# Side-chain swaps in a minibinder against a HicA toxin

The target is a type II toxin-antitoxin system HicA family toxin from Candidatus Puniceispirillum marinum.

Target sequence: MPARELFRMASSKRTLKVREVIAALEKHGFTQEPAKGSHRKFKKAGHPGHVIVSGKSGSDVIQQTLKSMIAQSGLPDACLYGECDC

Starting binder: SLASLSKEEKKALLLEIPSDMNEAAFDIFDKIAKKLRGGGGEDDDEDPPPEVQALMQIILKPMNDFYAAQLAAIEAQ

Modelled complex:
Amino acid sequence: MPARELFRMASSKRTLKVREVIAALEKHGFTQEPAKGSHRKFKKAGHPGHVIVSGKSGSDVIQQTLKSMIAQSGLPDACLYGECDC
Amino acid sequence: SLASLSKEEKKALLLEIPSDMNEAAFDIFDKIAKKLRGGGGEDDDEDPPPEVQALMQIILKPMNDFYAAQLAAIEAQ
């Protein structure tokens, strides 16, 4: 992949803070449940599985962690970026 | 049998299994991070050390890619 394409891809998607992901999950019906360790656990009624959120509220969400959270949530990625009309 | 699962049951498994695996993985990452801090610190809100963050990327990427591909294939049905 040429360097210009990689730069454009990075510029089109901003880095999210943990607090932004939490707010998006809560907006879409997820509620925080007890979890051990340094992570938070979110569950939505009728949705299989759960979403694991790691890190401080002000920390950046690393790429593969964000991909996991989007997949676990079943939401379109736009919803985590605050760009969803749902 | 697995052949008898509905589309919706297959999708549910493709969310439940990686959710459980990710929770277990983050428990392990937390334990490694605590050991790297020397065992004296008990700050559950600290970002993981860079070594653990790199490990998280290495472990999570193939799982994310695999389950995303399986979900996309099922949605295309």

All structures and binding effects here were computed, not measured.

## The two helices

Q70N, in the binder's second helix, favored predicted binding and was kept. Neither side chain held a lasting contact with the target. Hydrogen bonds shifted elsewhere, with binder S19 gaining one to target H50 and binder N22 replacing N64 as the partner of target S68, but the contacts don't clearly explain the gain.

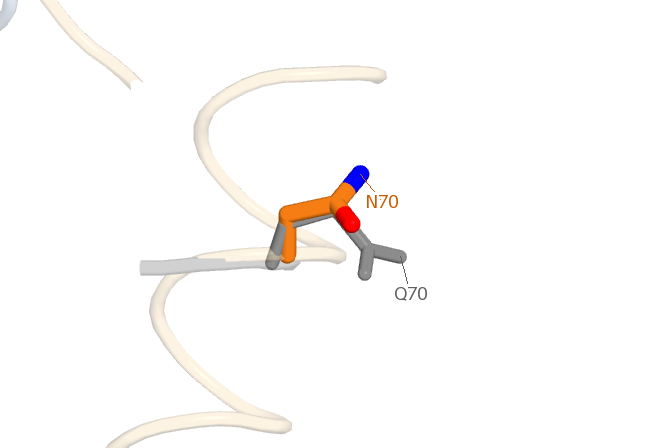
Q70N, with no target residue near enough to draw; close-ups show old side chains in gray, new ones in orange and target residues in blue. Here and below, any dashes link polar atoms that lie close in one sampled model; only those that persist from model to model count as bonds in the text.

The predicted effect of P18F+F26R, both in the first helix, was much stronger binding. Proline had only grazed target Q72, whereas F18 lay against S68, A71 and Q72. R26 retained phenylalanine's contacts with target H39, I52 and S54 and added a hydrogen bond to S54. Removing proline may have steadied the helix, and arginine suits a partly polar patch, but neither swap was tested alone. Both were carried forward.

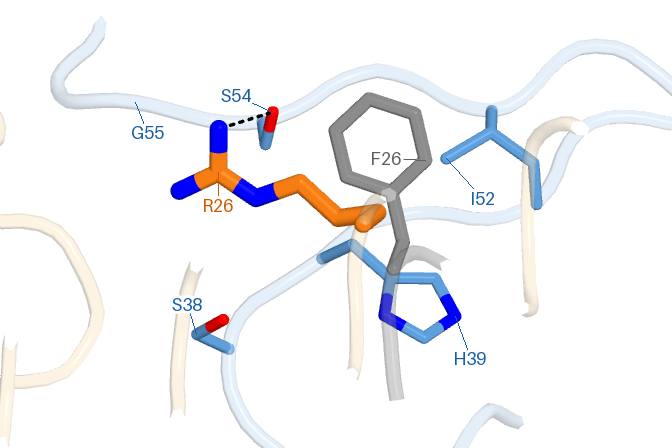
F26R beside target H39, I52 and S54.

## Around target K67 and H50

Per the model, binding after D47M+N64Q fell far below the best design so far, with no reliable placement on the target. In the binder's loop, D47 had hydrogen-bonded to target S59. In its second helix, N64 had bonded to both the backbone and side chain of target Q64 while resting against K67 and S68. Either swap could have been responsible.

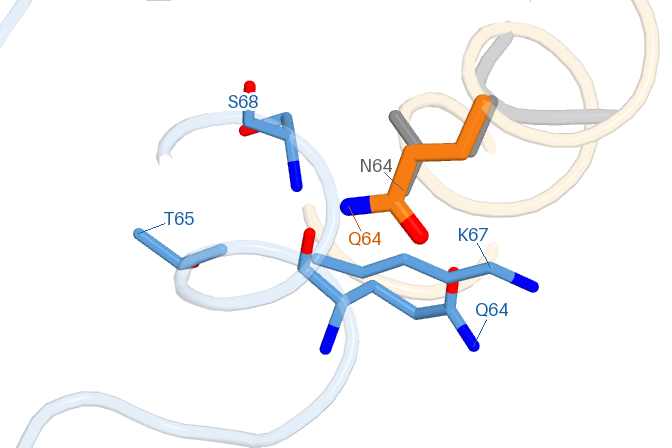
N64Q overlaid on the earlier pose, near target Q64, K67 and S68.

Following A68D, the binder was predicted to bind about as strongly as before. This second-helix alanine had no lasting target contact, while aspartate formed a salt bridge with target K67. Exposed charge pairs often gain little over contact with water, which may apply here. The swap was not kept.

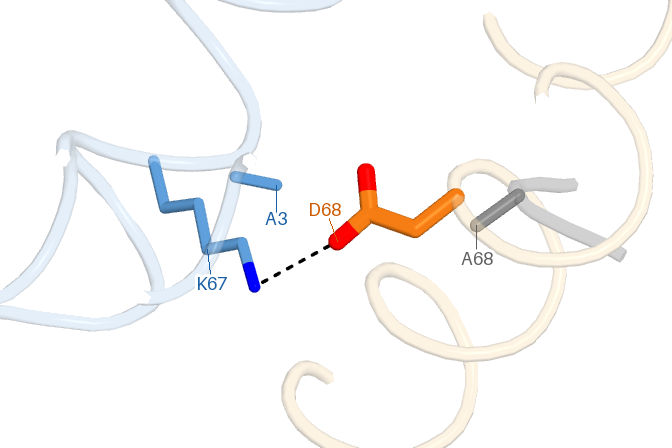
A68D with target A3 and K67.

In silico, the S19D variant's affinity declined relative to the best design so far. In the first helix, serine had nestled against target G49 and H50, hydrogen-bonding to the H50 backbone. Aspartate added bonds to the side chains of H50 and Q72, but the backbone-to-backbone bond disappeared, as did binder N22's bond to target S68. A larger, charged group may fit this spot poorly.

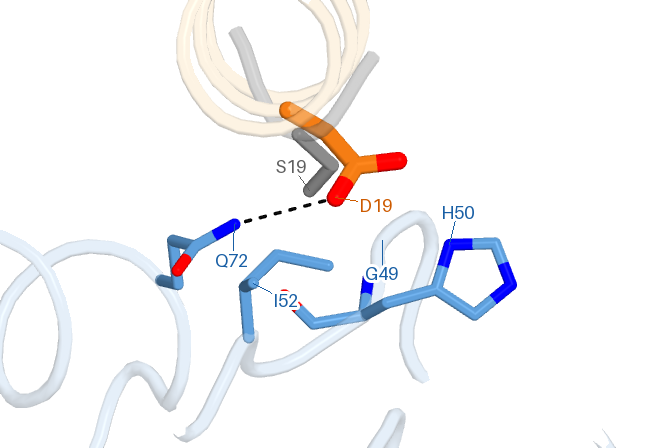
S19D among target G49, H50, I52 and Q72.

With N64K, the binder was expected to bind far less tightly, and no dependable complex emerged. Lysine cannot reproduce the short amide's hydrogen bonding to target Q64, and it would put a positive charge near target K67. This showed that changing position 64 could be damaging by itself.

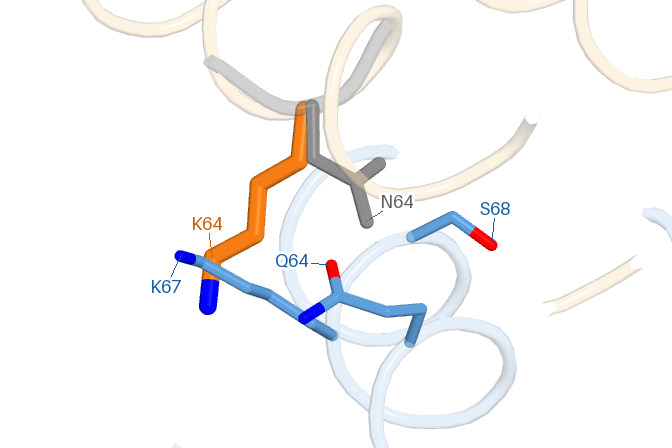
N64K overlaid on the earlier pose, near target Q64, K67 and S68.

## The target's P48 loop and Q64 helix

A12E strongly disfavored predicted binding, leaving the binder's position uncertain. This first-helix alanine had rested against target P48. A proline ring offers a nonpolar surface, so the longer, charged glutamate probably suited it poorly.

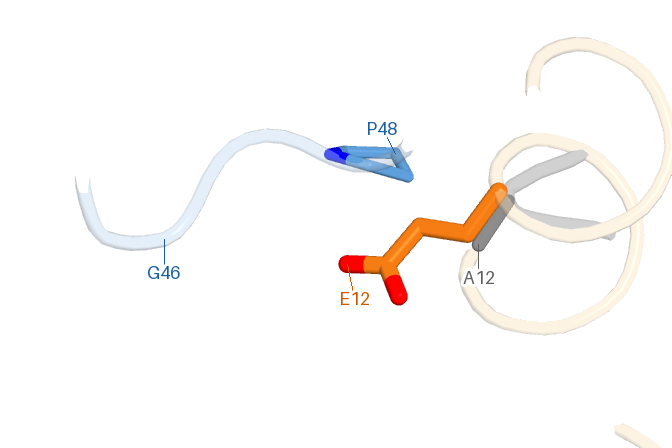
A12E overlaid on the earlier pose, near target G46 and P48.

The predicted effect of Q57W was much weaker binding. From the second helix, glutamine had touched target I62 and Q64 and hydrogen-bonded to T65 and the Q64 backbone. Tryptophan found no stable partner, the binder shifted, and several first-helix contacts vanished. The bulky ring apparently could not replace the amide.

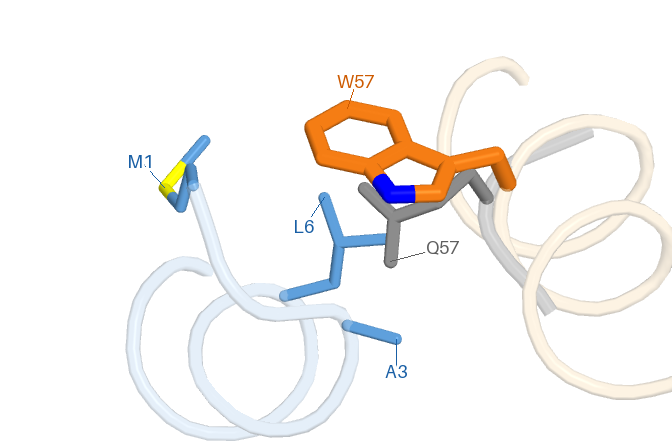
Q57W with target M1, A3 and L6, the old binder overlaid on the new pose.

Per the model, binding after D27Y+Q57F dropped sharply, with no trustworthy arrangement of the complex. The swaps removed first-helix D27's salt bridge to target K36 and the Q57 amide. That fit a dislike of aromatic rings at 57, though the two effects could not be separated.

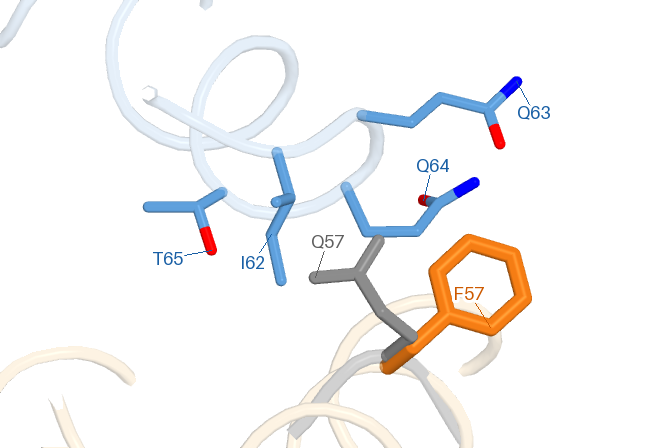
Q57F overlaid on the earlier pose, near target I62, Q63, Q64 and T65.

## Target P48, A71 and Q72

Following E16L+Y67I, the binder was predicted to bind far more weakly. In the first helix, leucine touched target P48 as glutamate had. In the second, isoleucine scarcely reached target A71, where tyrosine had rested. Binder Q57 also lost its bond to the target's Q64 backbone. Losing the ring's reach was one plausible cause.

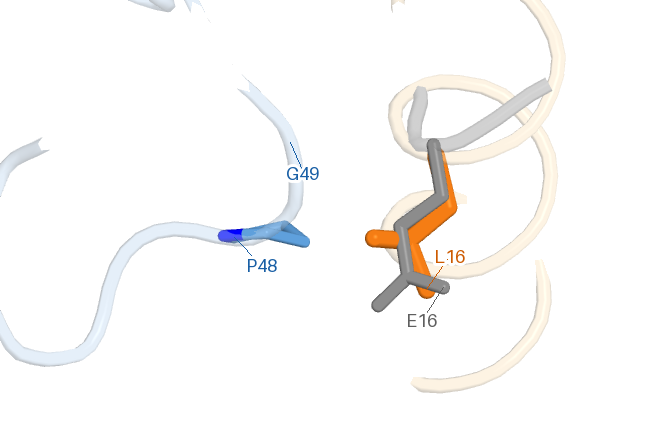
E16L beside target P48 and G49.

In silico, the L15R+Y67Q variant's affinity fell far below that of the best design so far. First-helix L15 had touched target P48 and Q72, but arginine kept only P48. Glutamine at 67 hardly met target A71, and binder F18 lost its contacts with S68, A71 and Q72. L15 and Y67 may help seat F18, though neither was changed alone.

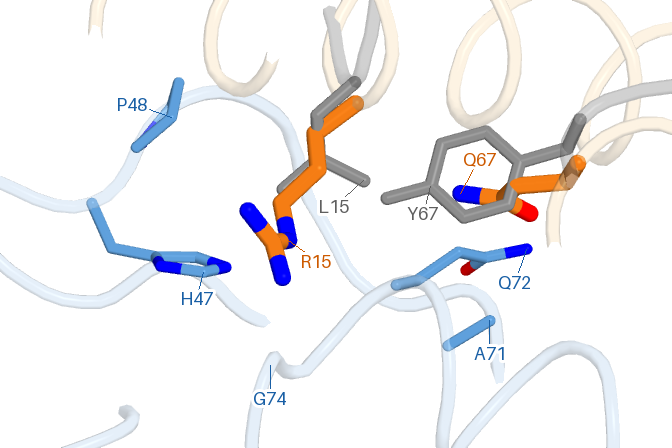
L15R+Y67Q around target P48, A71 and Q72.

With A12Q+F18M, the binder was expected to bind much less tightly, and its placement was unresolved. The swaps enlarged the alanine facing target P48 and removed the ring against S68, A71 and Q72. Together with A12E, this suggested limited room at 12, although F18M may have contributed.

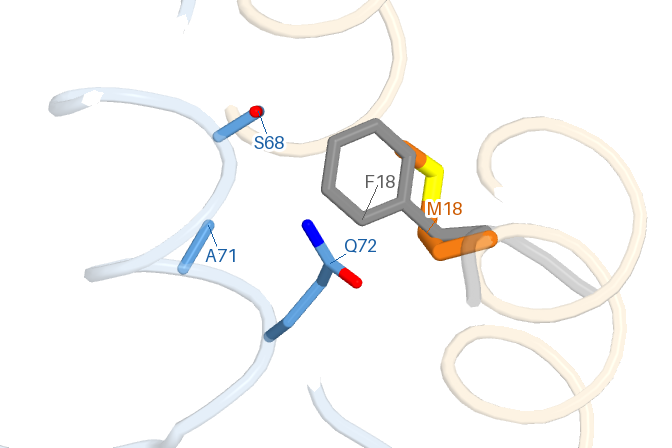
F18M overlaid on the earlier pose, near target S68, A71 and Q72.

## The binder's loop and flanking helices

D44Q had a roughly neutral influence on predicted binding and was not kept. The loop aspartate had leaned on target S38, which glutamine only brushed. That contact seemed to matter little.

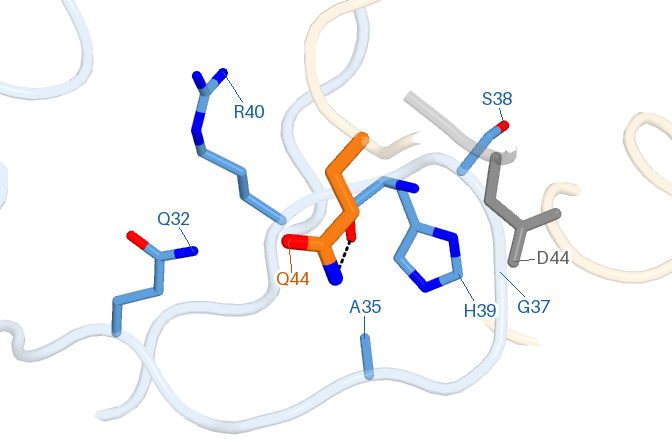
D44Q near target G37, S38 and H39, the old binder overlaid on the new pose.

The predicted effect of F18L was that binding got neither stronger nor weaker. Leucine gave up target S68 but still covered A71 and Q72, while binder N22 gained a hydrogen bond to Q72. An aromatic ring appeared unnecessary here, although F18 stayed.

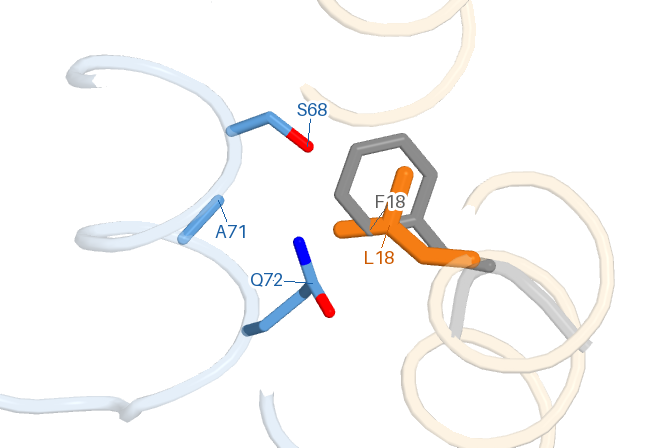
F18L against target S68, A71 and Q72.

Per the model, binding after N64L moved downward. Leucine touched target F7 and K67 but could not hydrogen-bond to Q64, and binder Q57 lost its bonds to Q64 and T65. With glutamine and lysine also appearing in poorer designs, this site seemed to need asparagine's particular length and polarity.

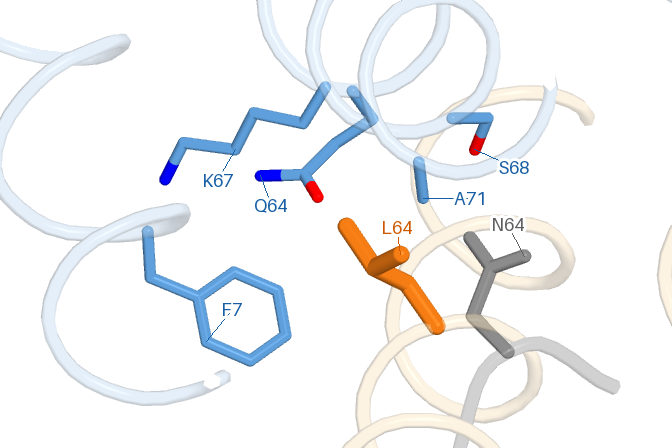
N64L among target F7, Q64, K67, S68 and A71.

Following D27N, the binder was predicted to bind about as strongly as before. It traded the salt bridge with target K36 for a hydrogen bond to H39, so the charge seemed dispensable. The swap was not kept.

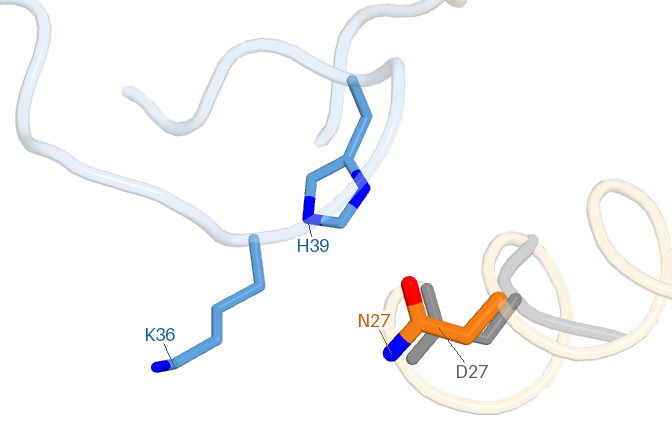
D27N with target K36 and H39.

## What this target wants

The best design overall was Q70N+P18F+F26R. It had a confidently modelled interface and was predicted to bind far better than the start.

Final binder: SLASLSKEEKKALLLEIFSDMNEAARDIFDKIAKKLRGGGGEDDDEDPPPEVQALMQIILKPMNDFYAANLAAIEAQ

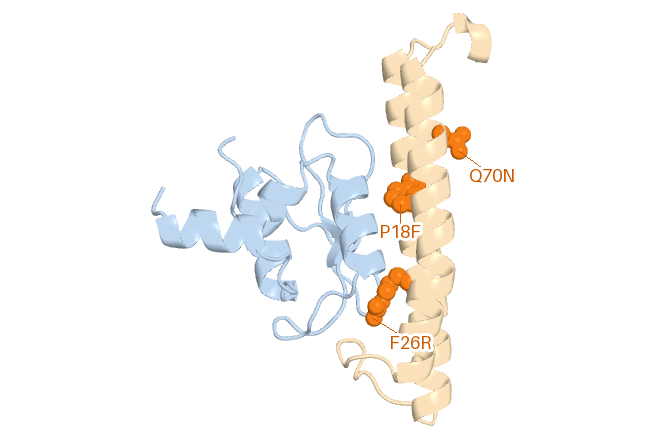
The final complex, with the target pale blue, the binder pale orange and the changed side chains as orange spheres.

On the binder's first helix, the predictions favor small residues at 12 and 19: alanine against target P48 and serine against G49 and H50. Glutamate at 12 and aspartate at 19 are best avoided. They also favor phenylalanine or leucine at 18, covering target A71 and Q72, together with arginine at 26, reaching H39, I52 and S54.

On the second helix, they favor the amides of Q57 and N64, which hydrogen-bond around target Q64 and T65. Avoid aromatic rings at 57 and longer or nonpolar replacements at 64. Binder L15 and Y67 look worth keeping, though that evidence comes from paired swaps, and N70 is favored for reasons that remain unclear. Adding or removing an acidic side chain at 27, 44 or 68 can leave predicted binding essentially unchanged, so an extra salt bridge is no assurance of a better design.